The target was an (S)-ureidoglycine aminohydrolase cupin domain-containing protein from Microbacteriaceae.

Target sequence: MSEQFITAGSVDAAKREPFEVGEVQWVRRPGEGERDELSAGYWFITPEQTPGPMVVVAHADETIYIIEGRVRIEPEGSAAFEVSAGGSASMNKGVSATWTVLEPTVEFFVYS

Starting minibinder sequence: NDSDASDERNRVVMEGPGGRVYTFPLNKMTPEQLMRLAALVESRFRNGFISEAVFRDQRSKVLAKYREKLQ

Backbone model:
Amino acid sequence: MSEQFITAGSVDAAKREPFEVGEVQWVRRPGEGERDELSAGYWFITPEQTPGPMVVVAHADETIYIIEGRVRIEPEGSAAFEVSAGGSASMNKGVSATWTVLEPTVEFFVYS
Amino acid sequence: NDSDASDERNRVVMEGPGGRVYTFPLNKMTPEQLMRLAALVESRFRNGFISEAVFRDQRSKVLAKYREKLQ
Repeated sequence: MSEQFITAGSVDAAKREPFEVGEVQWVRRPGEGERDELSAGYWFITPEQTPGPMVVVAHADETIYIIEGRVRIEPEGSAAFEVSAGGSASMNKGVSATWTVLEPTVEFFVYS
Repeated sequence: NDSDASDERNRVVMEGPGGRVYTFPLNKMTPEQLMRLAALVESRFRNGFISEAVFRDQRSKVLAKYREKLQ
């Protein structure tokens, strides 16, 4: 009988831990499952925690859902757009975009 | 061209377990933003995301740009 990998969580700011920029609450940590590139969690970020606009490139496909707040994303060579509460975006590994955190934001993310 | 050679001196790059690579174009940052970036670099060192060598290099670049913009 093999052991199943199942994880669950709900957003809870008390479970935040340091992240590259801002804080993270992991639902699925890098390396927890069979797929090394797959991870998921909640990103907590305020405009004040960033030095300003950030050029961001993901090492894996990234899909996001904004629970609260607002970010502006300007893909290289394309028009900028904003994502706010209830909104989603998805981008391929390697896409370069400039992110600006416009409001205090809580984002669910999946790397895959 | 000049942008290729100067880009490395005028950027700070951050990586972490979150899969994102953050690049900060120092030329386009205000002195206030540069000071916030310096604080972020220190925080990443304190939290174990970068080595002391990387910390010293990144802090040096940011502070040099900060001083340049105050002249």

All structures and binding outcomes described here were predicted by computation, and none was measured.

The first mutant carried R11→Q, in the binder's first strand, where the arginine had no consistent contact with the target. Once this replacement was introduced, the predicted interaction persisted essentially unaltered. The glutamine made no lasting contact either, which probably explains the indifference. The starting design remained the baseline, the best design so far and the parent of the next mutant.

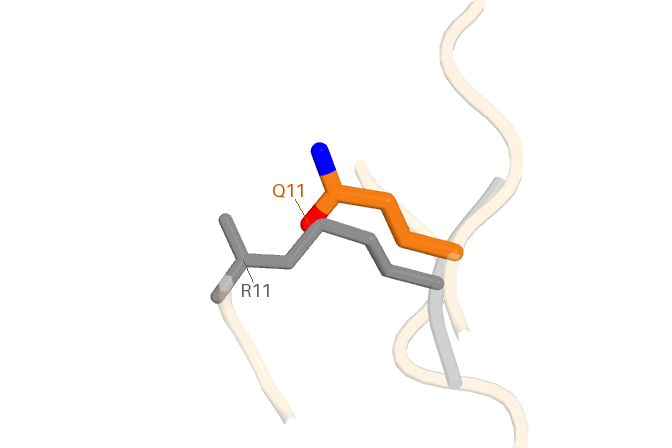
Binder replacement R11→Q, with the old side chain in gray and the new in orange; target residues, blue in close-ups, are too distant to appear here. Each close-up shows one of several predicted models, with close polar atoms joined by dashes; the discussion ignores those that don't recur across predictions.

The next mutant combined F24→I in the binder's second strand with R36→E in its helix. F24 had rested against target P51 and M54, while R36 had touched target P51 and hydrogen-bonded to the backbone of T50. Introducing the pair brought a decline in predicted binding. The binder could no longer be placed reliably on the target, so there were no new contacts to interpret, and neither replacement could be blamed alone.

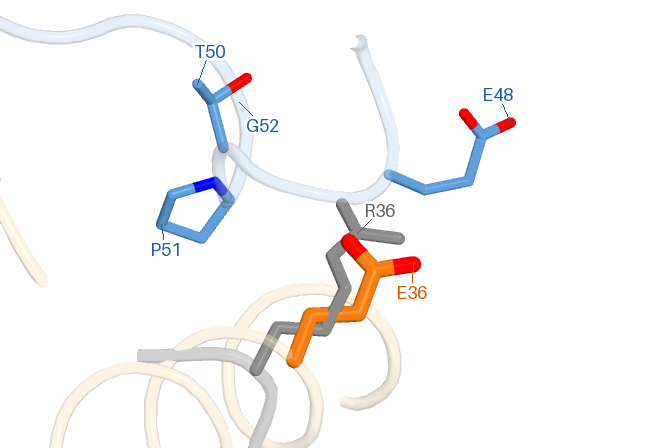
Binder R36→E, with target E48, T50, P51 and G52.

E15→H and T23→V came next. Binder E15, in a loop, had grazed target E20, and binder T23, in the second strand, had lain against target V55 and paired with its backbone. In this mutant, the modelled bond with the target was about as strong as in the baseline. H15 made a backbone hydrogen bond to target E20, V23 kept the threonine's contacts, and binder P25 met target V55. Strand pairing uses main-chain atoms, which may be why a similarly shaped side chain was tolerated. Neither replacement was kept.

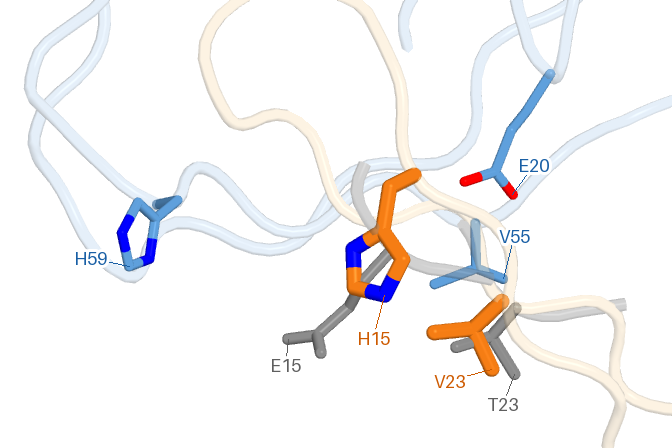
Binder T23→V and E15→H, with target E20, V55 and H59.

Q33→E altered a binder helix residue that had leaned on target P51. Once it was introduced, the predicted interaction strengthened. The glutamate only brushed target P51 and P53, so direct contacts did not explain the gain, although an effect of the new charge on the binder's own helix is conceivable. This mutant became the baseline.

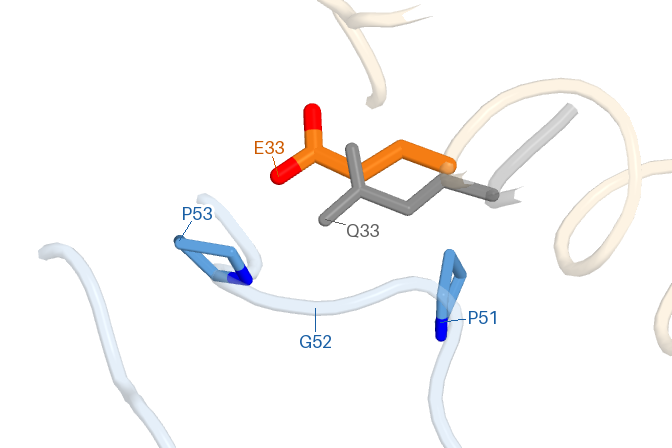
Binder Q33→E, with target P51, G52 and P53.

R20→Y replaced a second-strand arginine that had nestled among target W43, V56, W99 and Y111, hydrogen-bonded to Y111 and formed salt bridges with E62 and E107. Introducing tyrosine gave a decline in computed binding. It held only the contact and hydrogen bond with target Y111, and binder R36 lost its hydrogen bonds to the target backbone. A neutral ring presumably could not stand in for a positive charge beside two glutamates.

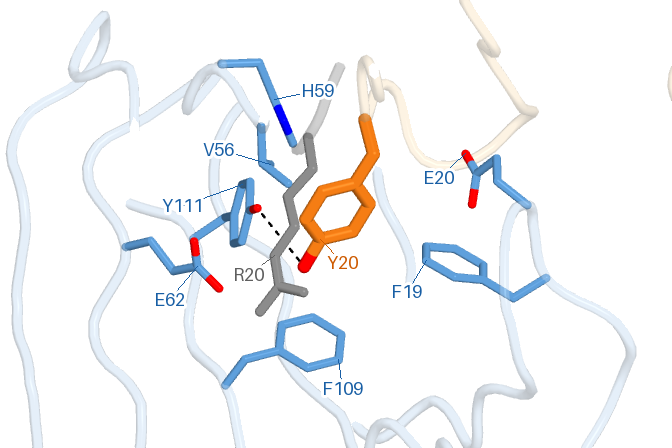
Binder R20→Y, with target F19, E20, V56, H59, E62, F109 and Y111.

L37→M changed another binder helix residue lying against target P51. In this mutant, predicted binding was on a par with the baseline, which stayed in place. Methionine covered the same proline, suggesting that either nonpolar side chain would serve. Around target E20, backbone hydrogen bonds from binder G16 and G18 appeared while a salt bridge from binder R44 disappeared.

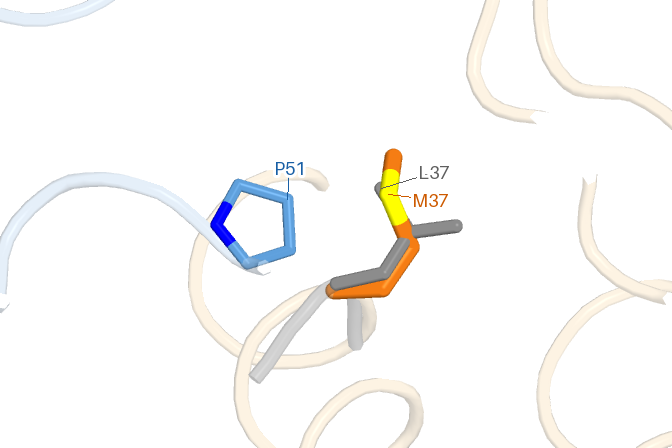
Binder L37→M, with target P51.

E33→I and R36→L were made together in the helix. Binder E33 had skimmed target P51 and P53, while R36 had touched P51 and hydrogen-bonded to the target backbone at P47 and T50. Once both were introduced, the modelled interaction weakened. I33 settled against target P51 and G52, and L36 kept only the P51 contact. Removing two charges from this partly exposed edge may have cost more than the added packing returned, but the two effects were not separated.

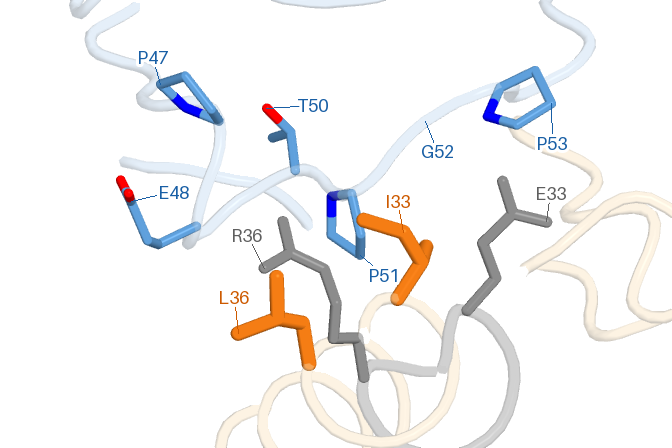
Binder R36→L and E33→I, with target P47, E48 and T50 through P53.

L40→Y put an aromatic ring where a leucine of the binder's helix had met target P51. What followed was a decline in predicted binding. The tyrosine retained P51, reached target V21 and hydrogen-bonded to the backbone of target E20. However, binder V21 lost touch with target H59, and binder R36 lost its hydrogen bonds. The larger side chain probably shifted the binder, gaining local contacts at the expense of others.

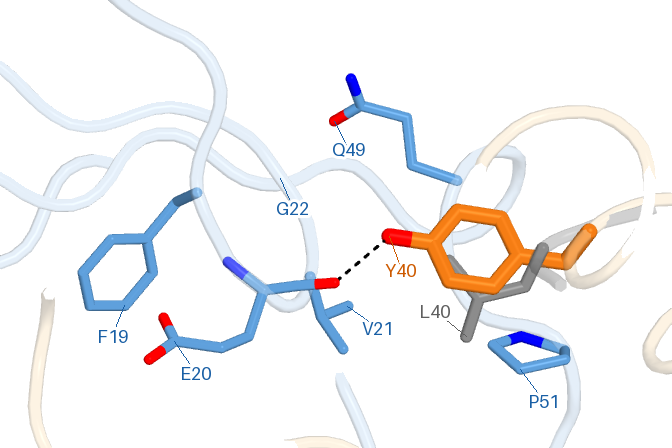
Binder L40→Y, with target F19 through G22, Q49 and P51.

R36→F changed only the binder arginine that had touched target P51 and bonded to the backbone of P47 and T50. In this mutant, the computed bond with the target was far weaker than in the baseline. No dependable arrangement of the complex emerged. A rigid, bulky ring may fit poorly against this stretch of the target, though there were no contacts to confirm it.

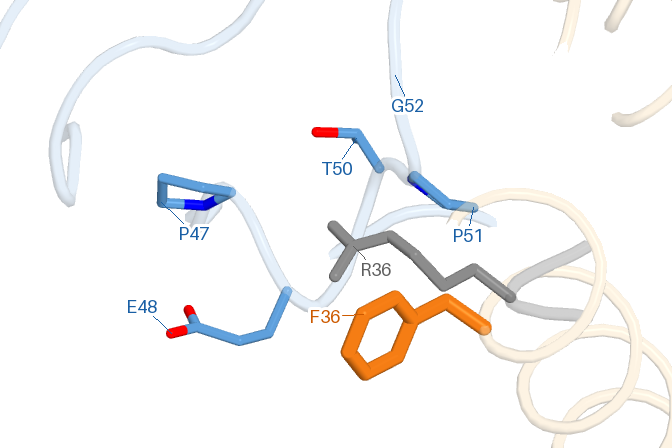
Binder R36→F, with target P47, E48, T50, P51 and G52.

R44→E reversed the charge of a binder helix residue that had formed a salt bridge with target E20. Once it was introduced, the predicted interaction stayed much the same, and the baseline was retained. The glutamate still lay against target E20, which gained backbone hydrogen bonds from binder G18 and G19. The salt bridge was apparently dispensable, or those new bonds made up for it.

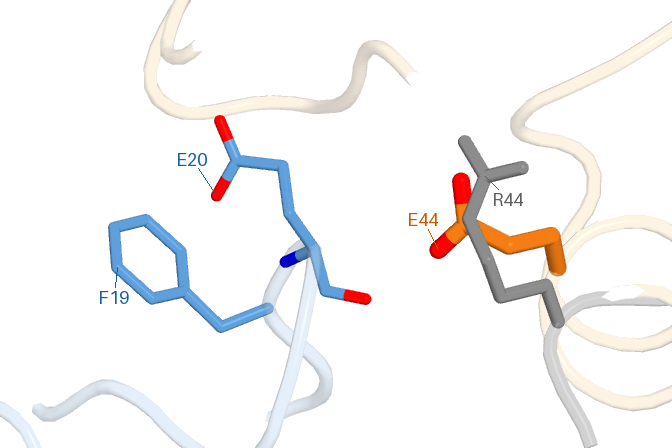
Binder R44→E, with target F19 and E20.

V21→Y enlarged a residue of the binder's second strand that had paired with the backbone of target V57 and touched H59. Introducing it lowered predicted binding. The tyrosine preserved both interactions, so the contacts left the loss unexplained. Compact, branched valine may simply suit this strand position better.

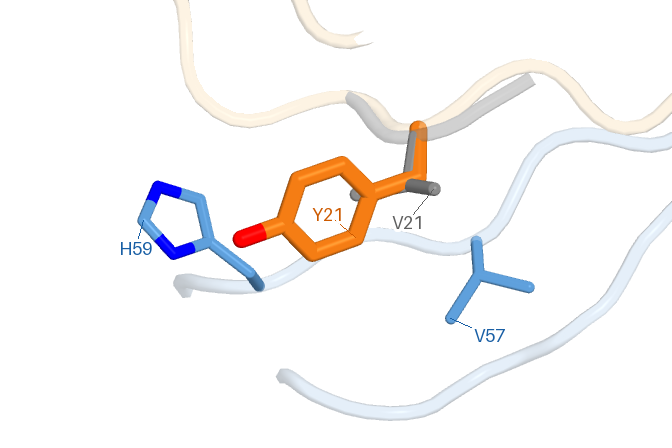
Binder V21→Y, with target V57 and H59.

M14→F, in the binder's first strand, was paired with S51→D, in a loop. The methionine had only just reached target E20, and the serine had made no regular target contact. In this mutant, the predicted bond with the target was far stronger than in the baseline. F14 sat against target V21, while D51 stayed off the interface. Binder G18 and Y22 engaged target E20, and binder G19 paired with the backbone of target A60, although the R44 salt bridge was lost. The ring may have seated the neighboring loop better, but the credit belonged to the pair. Both replacements joined E33 in the new baseline.

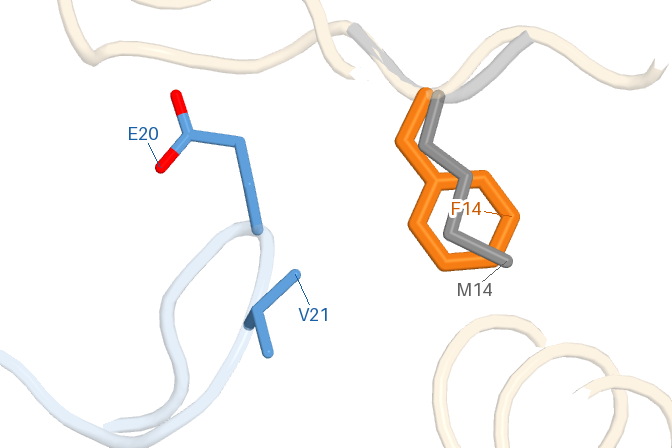
Binder M14→F, with target E20 and V21.

F14→Y added a hydroxyl to the binder ring resting on target V21. Once it was introduced, the computed interaction weakened. The tyrosine still met that valine, but binder P17 lost its contacts with target F19 and W26. Accommodating the polar group may have nudged the adjoining loop out of place.

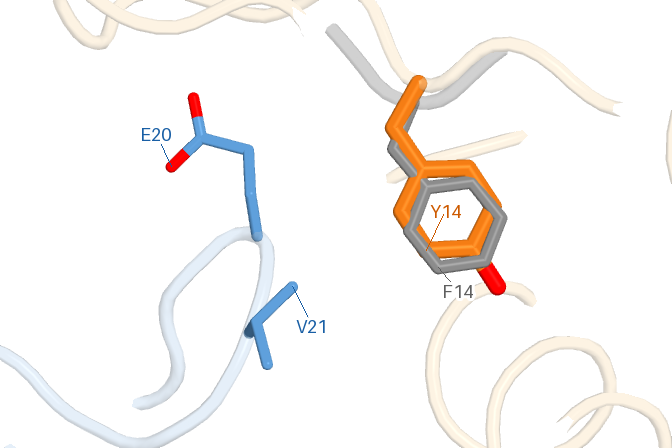
Binder F14→Y, with target E20 and V21.

Y22→L and R44→Y followed as a pair. Binder Y22, in the second strand, had spanned target E20, V21, M54 and V56, and R44 in this baseline had hydrogen-bonded to the backbone of target E20. Introducing both brought a decline in modelled binding. L22 exchanged target E20 for W43, while Y44 kept the hydrogen bond and lay against E20. Binder P17, G18 and G19 each lost an interaction, and binder E15 came close to the like-charged target E20. A disturbed loop was a plausible cause, though either replacement could have been responsible.

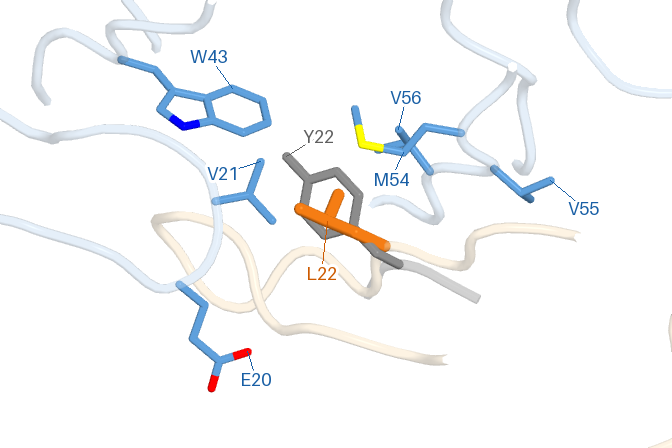
Binder Y22→L, with target E20, V21, W43, M54, V55 and V56.

R20→I returned to the binder arginine that had bridged target E62 and E107 while lying among W43, V56 and W99. In this mutant, predicted binding was far weaker than in the baseline. Isoleucine reached only target V56, and the binder's preceding loop lost interactions with target E20, W26 and A60. Together with the tyrosine result, this suggested that the pocket needs both length and positive charge, so that a side chain can pass the tryptophans and pair with the glutamates.

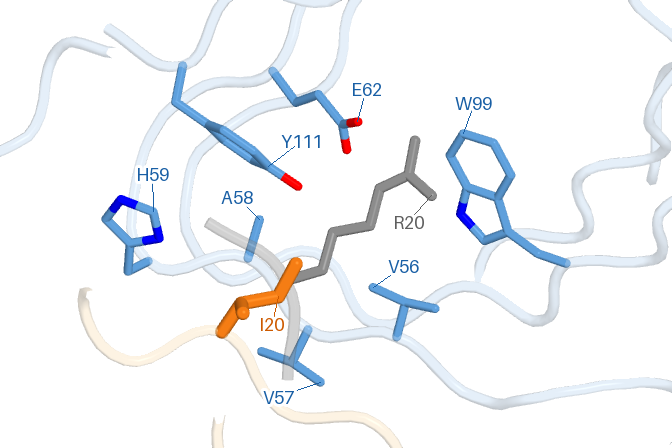
Binder R20→I, with target V56 through H59, E62, W99 and Y111.

R36→S shortened a binder helix residue that, in this baseline, had contacted only target P51. Once it was introduced, the predicted interaction held about steady, and arginine was retained. Serine also touched the proline. Its tolerance suggested that the earlier trouble with phenylalanine arose from bulk or nonpolar character more than from losing arginine, although the baselines differed.

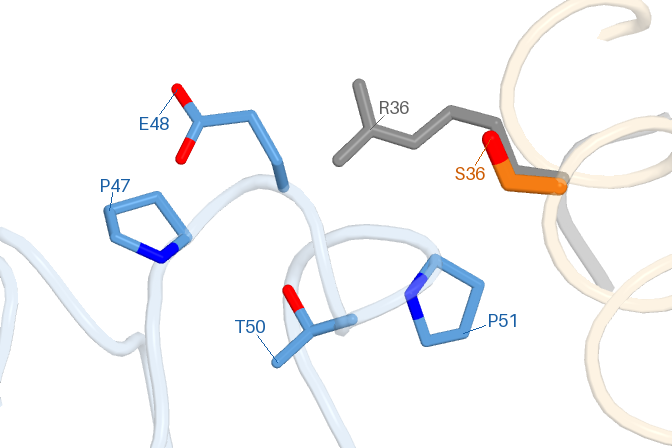
Binder R36→S, with target P47, E48, T50 and P51.

P25→Y replaced a proline in the binder's second strand that had made only glancing contact with target V55. Introducing it yielded an improvement in predicted binding. The tyrosine lay against V55, although binder G19 lost its backbone pairing with target A60. The broad ring probably covered the valine better, and removing proline may also have favored a regular strand. This mutant became the baseline.

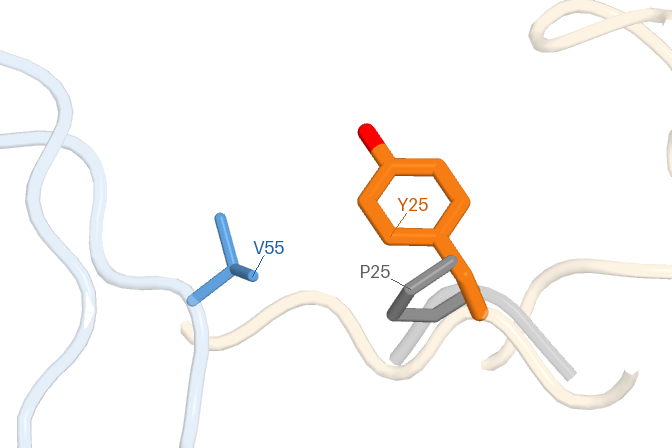
Binder P25→Y, with target V55.

G18→N was combined with R36→H. The binder's loop glycine had made a backbone hydrogen bond to target E20, and R36, still beside target P51, had regained its bonds to the backbone of P47 and T50. In this mutant, the computed bond with the target was far weaker than in the baseline. All those hydrogen bonds vanished: N18 merely brushed target F19, P30 and Y111, and H36 kept only P51. Binder P17 also left target F19 and W26. The turn may need glycine's small size and flexibility, but a ring at position 36 could have contributed too.

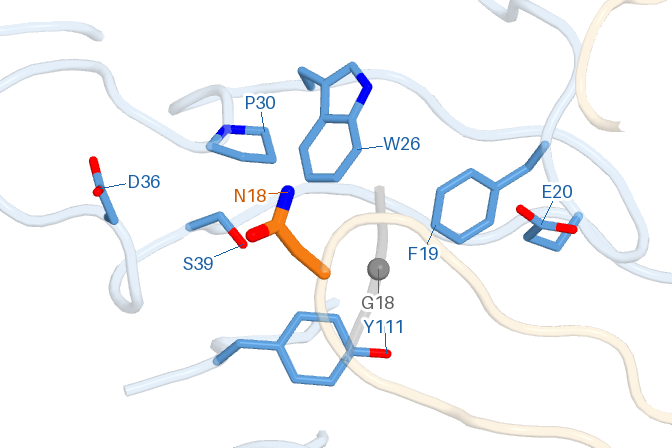
Binder G18→N, with target F19, E20, W26, P30, D36, S39 and Y111.

N47→I changed a binder helix residue that had rested on target P18. Once it was introduced, the predicted interaction remained about the same, and the replacement was not kept. Isoleucine met the same proline, and binder F49 picked up a contact with target E20. This position seemed to accept polar and nonpolar side chains of similar size.

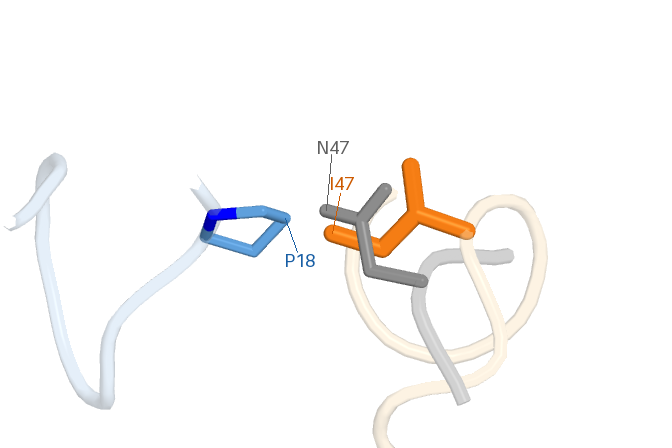
Binder N47→I, with target P18.

The best design overall carried M14→F, P25→Y, Q33→E and S51→D. It was predicted to bind far better than the start, with a confidently modelled interface.

Its sequence: NDSDASDERNRVVFEGPGGRVYTFYLNKMTPEELMRLAALVESRFRNGFIDEAVFRDQRSKVLAKYREKLQ

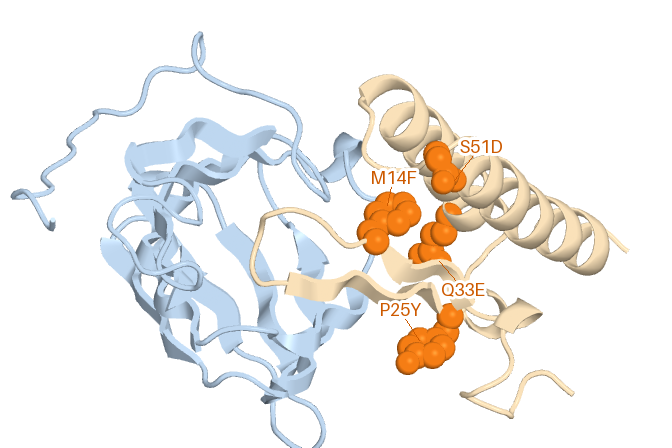
The whole final complex, with the target in pale blue, the binder in pale orange and the side chains that differ from the start as orange spheres.

Taken together, the predictions favored a binder whose second strand paired with target V57 and V55 through the backbone at positions 21 and 23, and which sent R20 into the pocket formed by target W43, W99, E62 and E107. Along that strand they preferred valine to tyrosine at 21, accepted threonine or valine at 23, and favored tyrosine over proline at 25. The best design also kept aromatic Y22 and F24 against target M54, though neither was changed alone. Just before the strand, binder P17 rested on target F19 and W26, and G18 and G19 supplied backbone hydrogen bonds.

Phenylalanine at binder position 14 was favored in company with D51, although neither made steady target contact in the final model. On the helix, the predictions favored surrounding target P51 with glutamate at 33, arginine or serine at 36, leucine or methionine at 37 and leucine at 40, while positions 44 and 47 were more forgiving. They argued against removing the arginine at 20, placing tyrosine at 14, 21 or 40, or placing phenylalanine at 36, and, less certainly, against giving up the glycine at 18.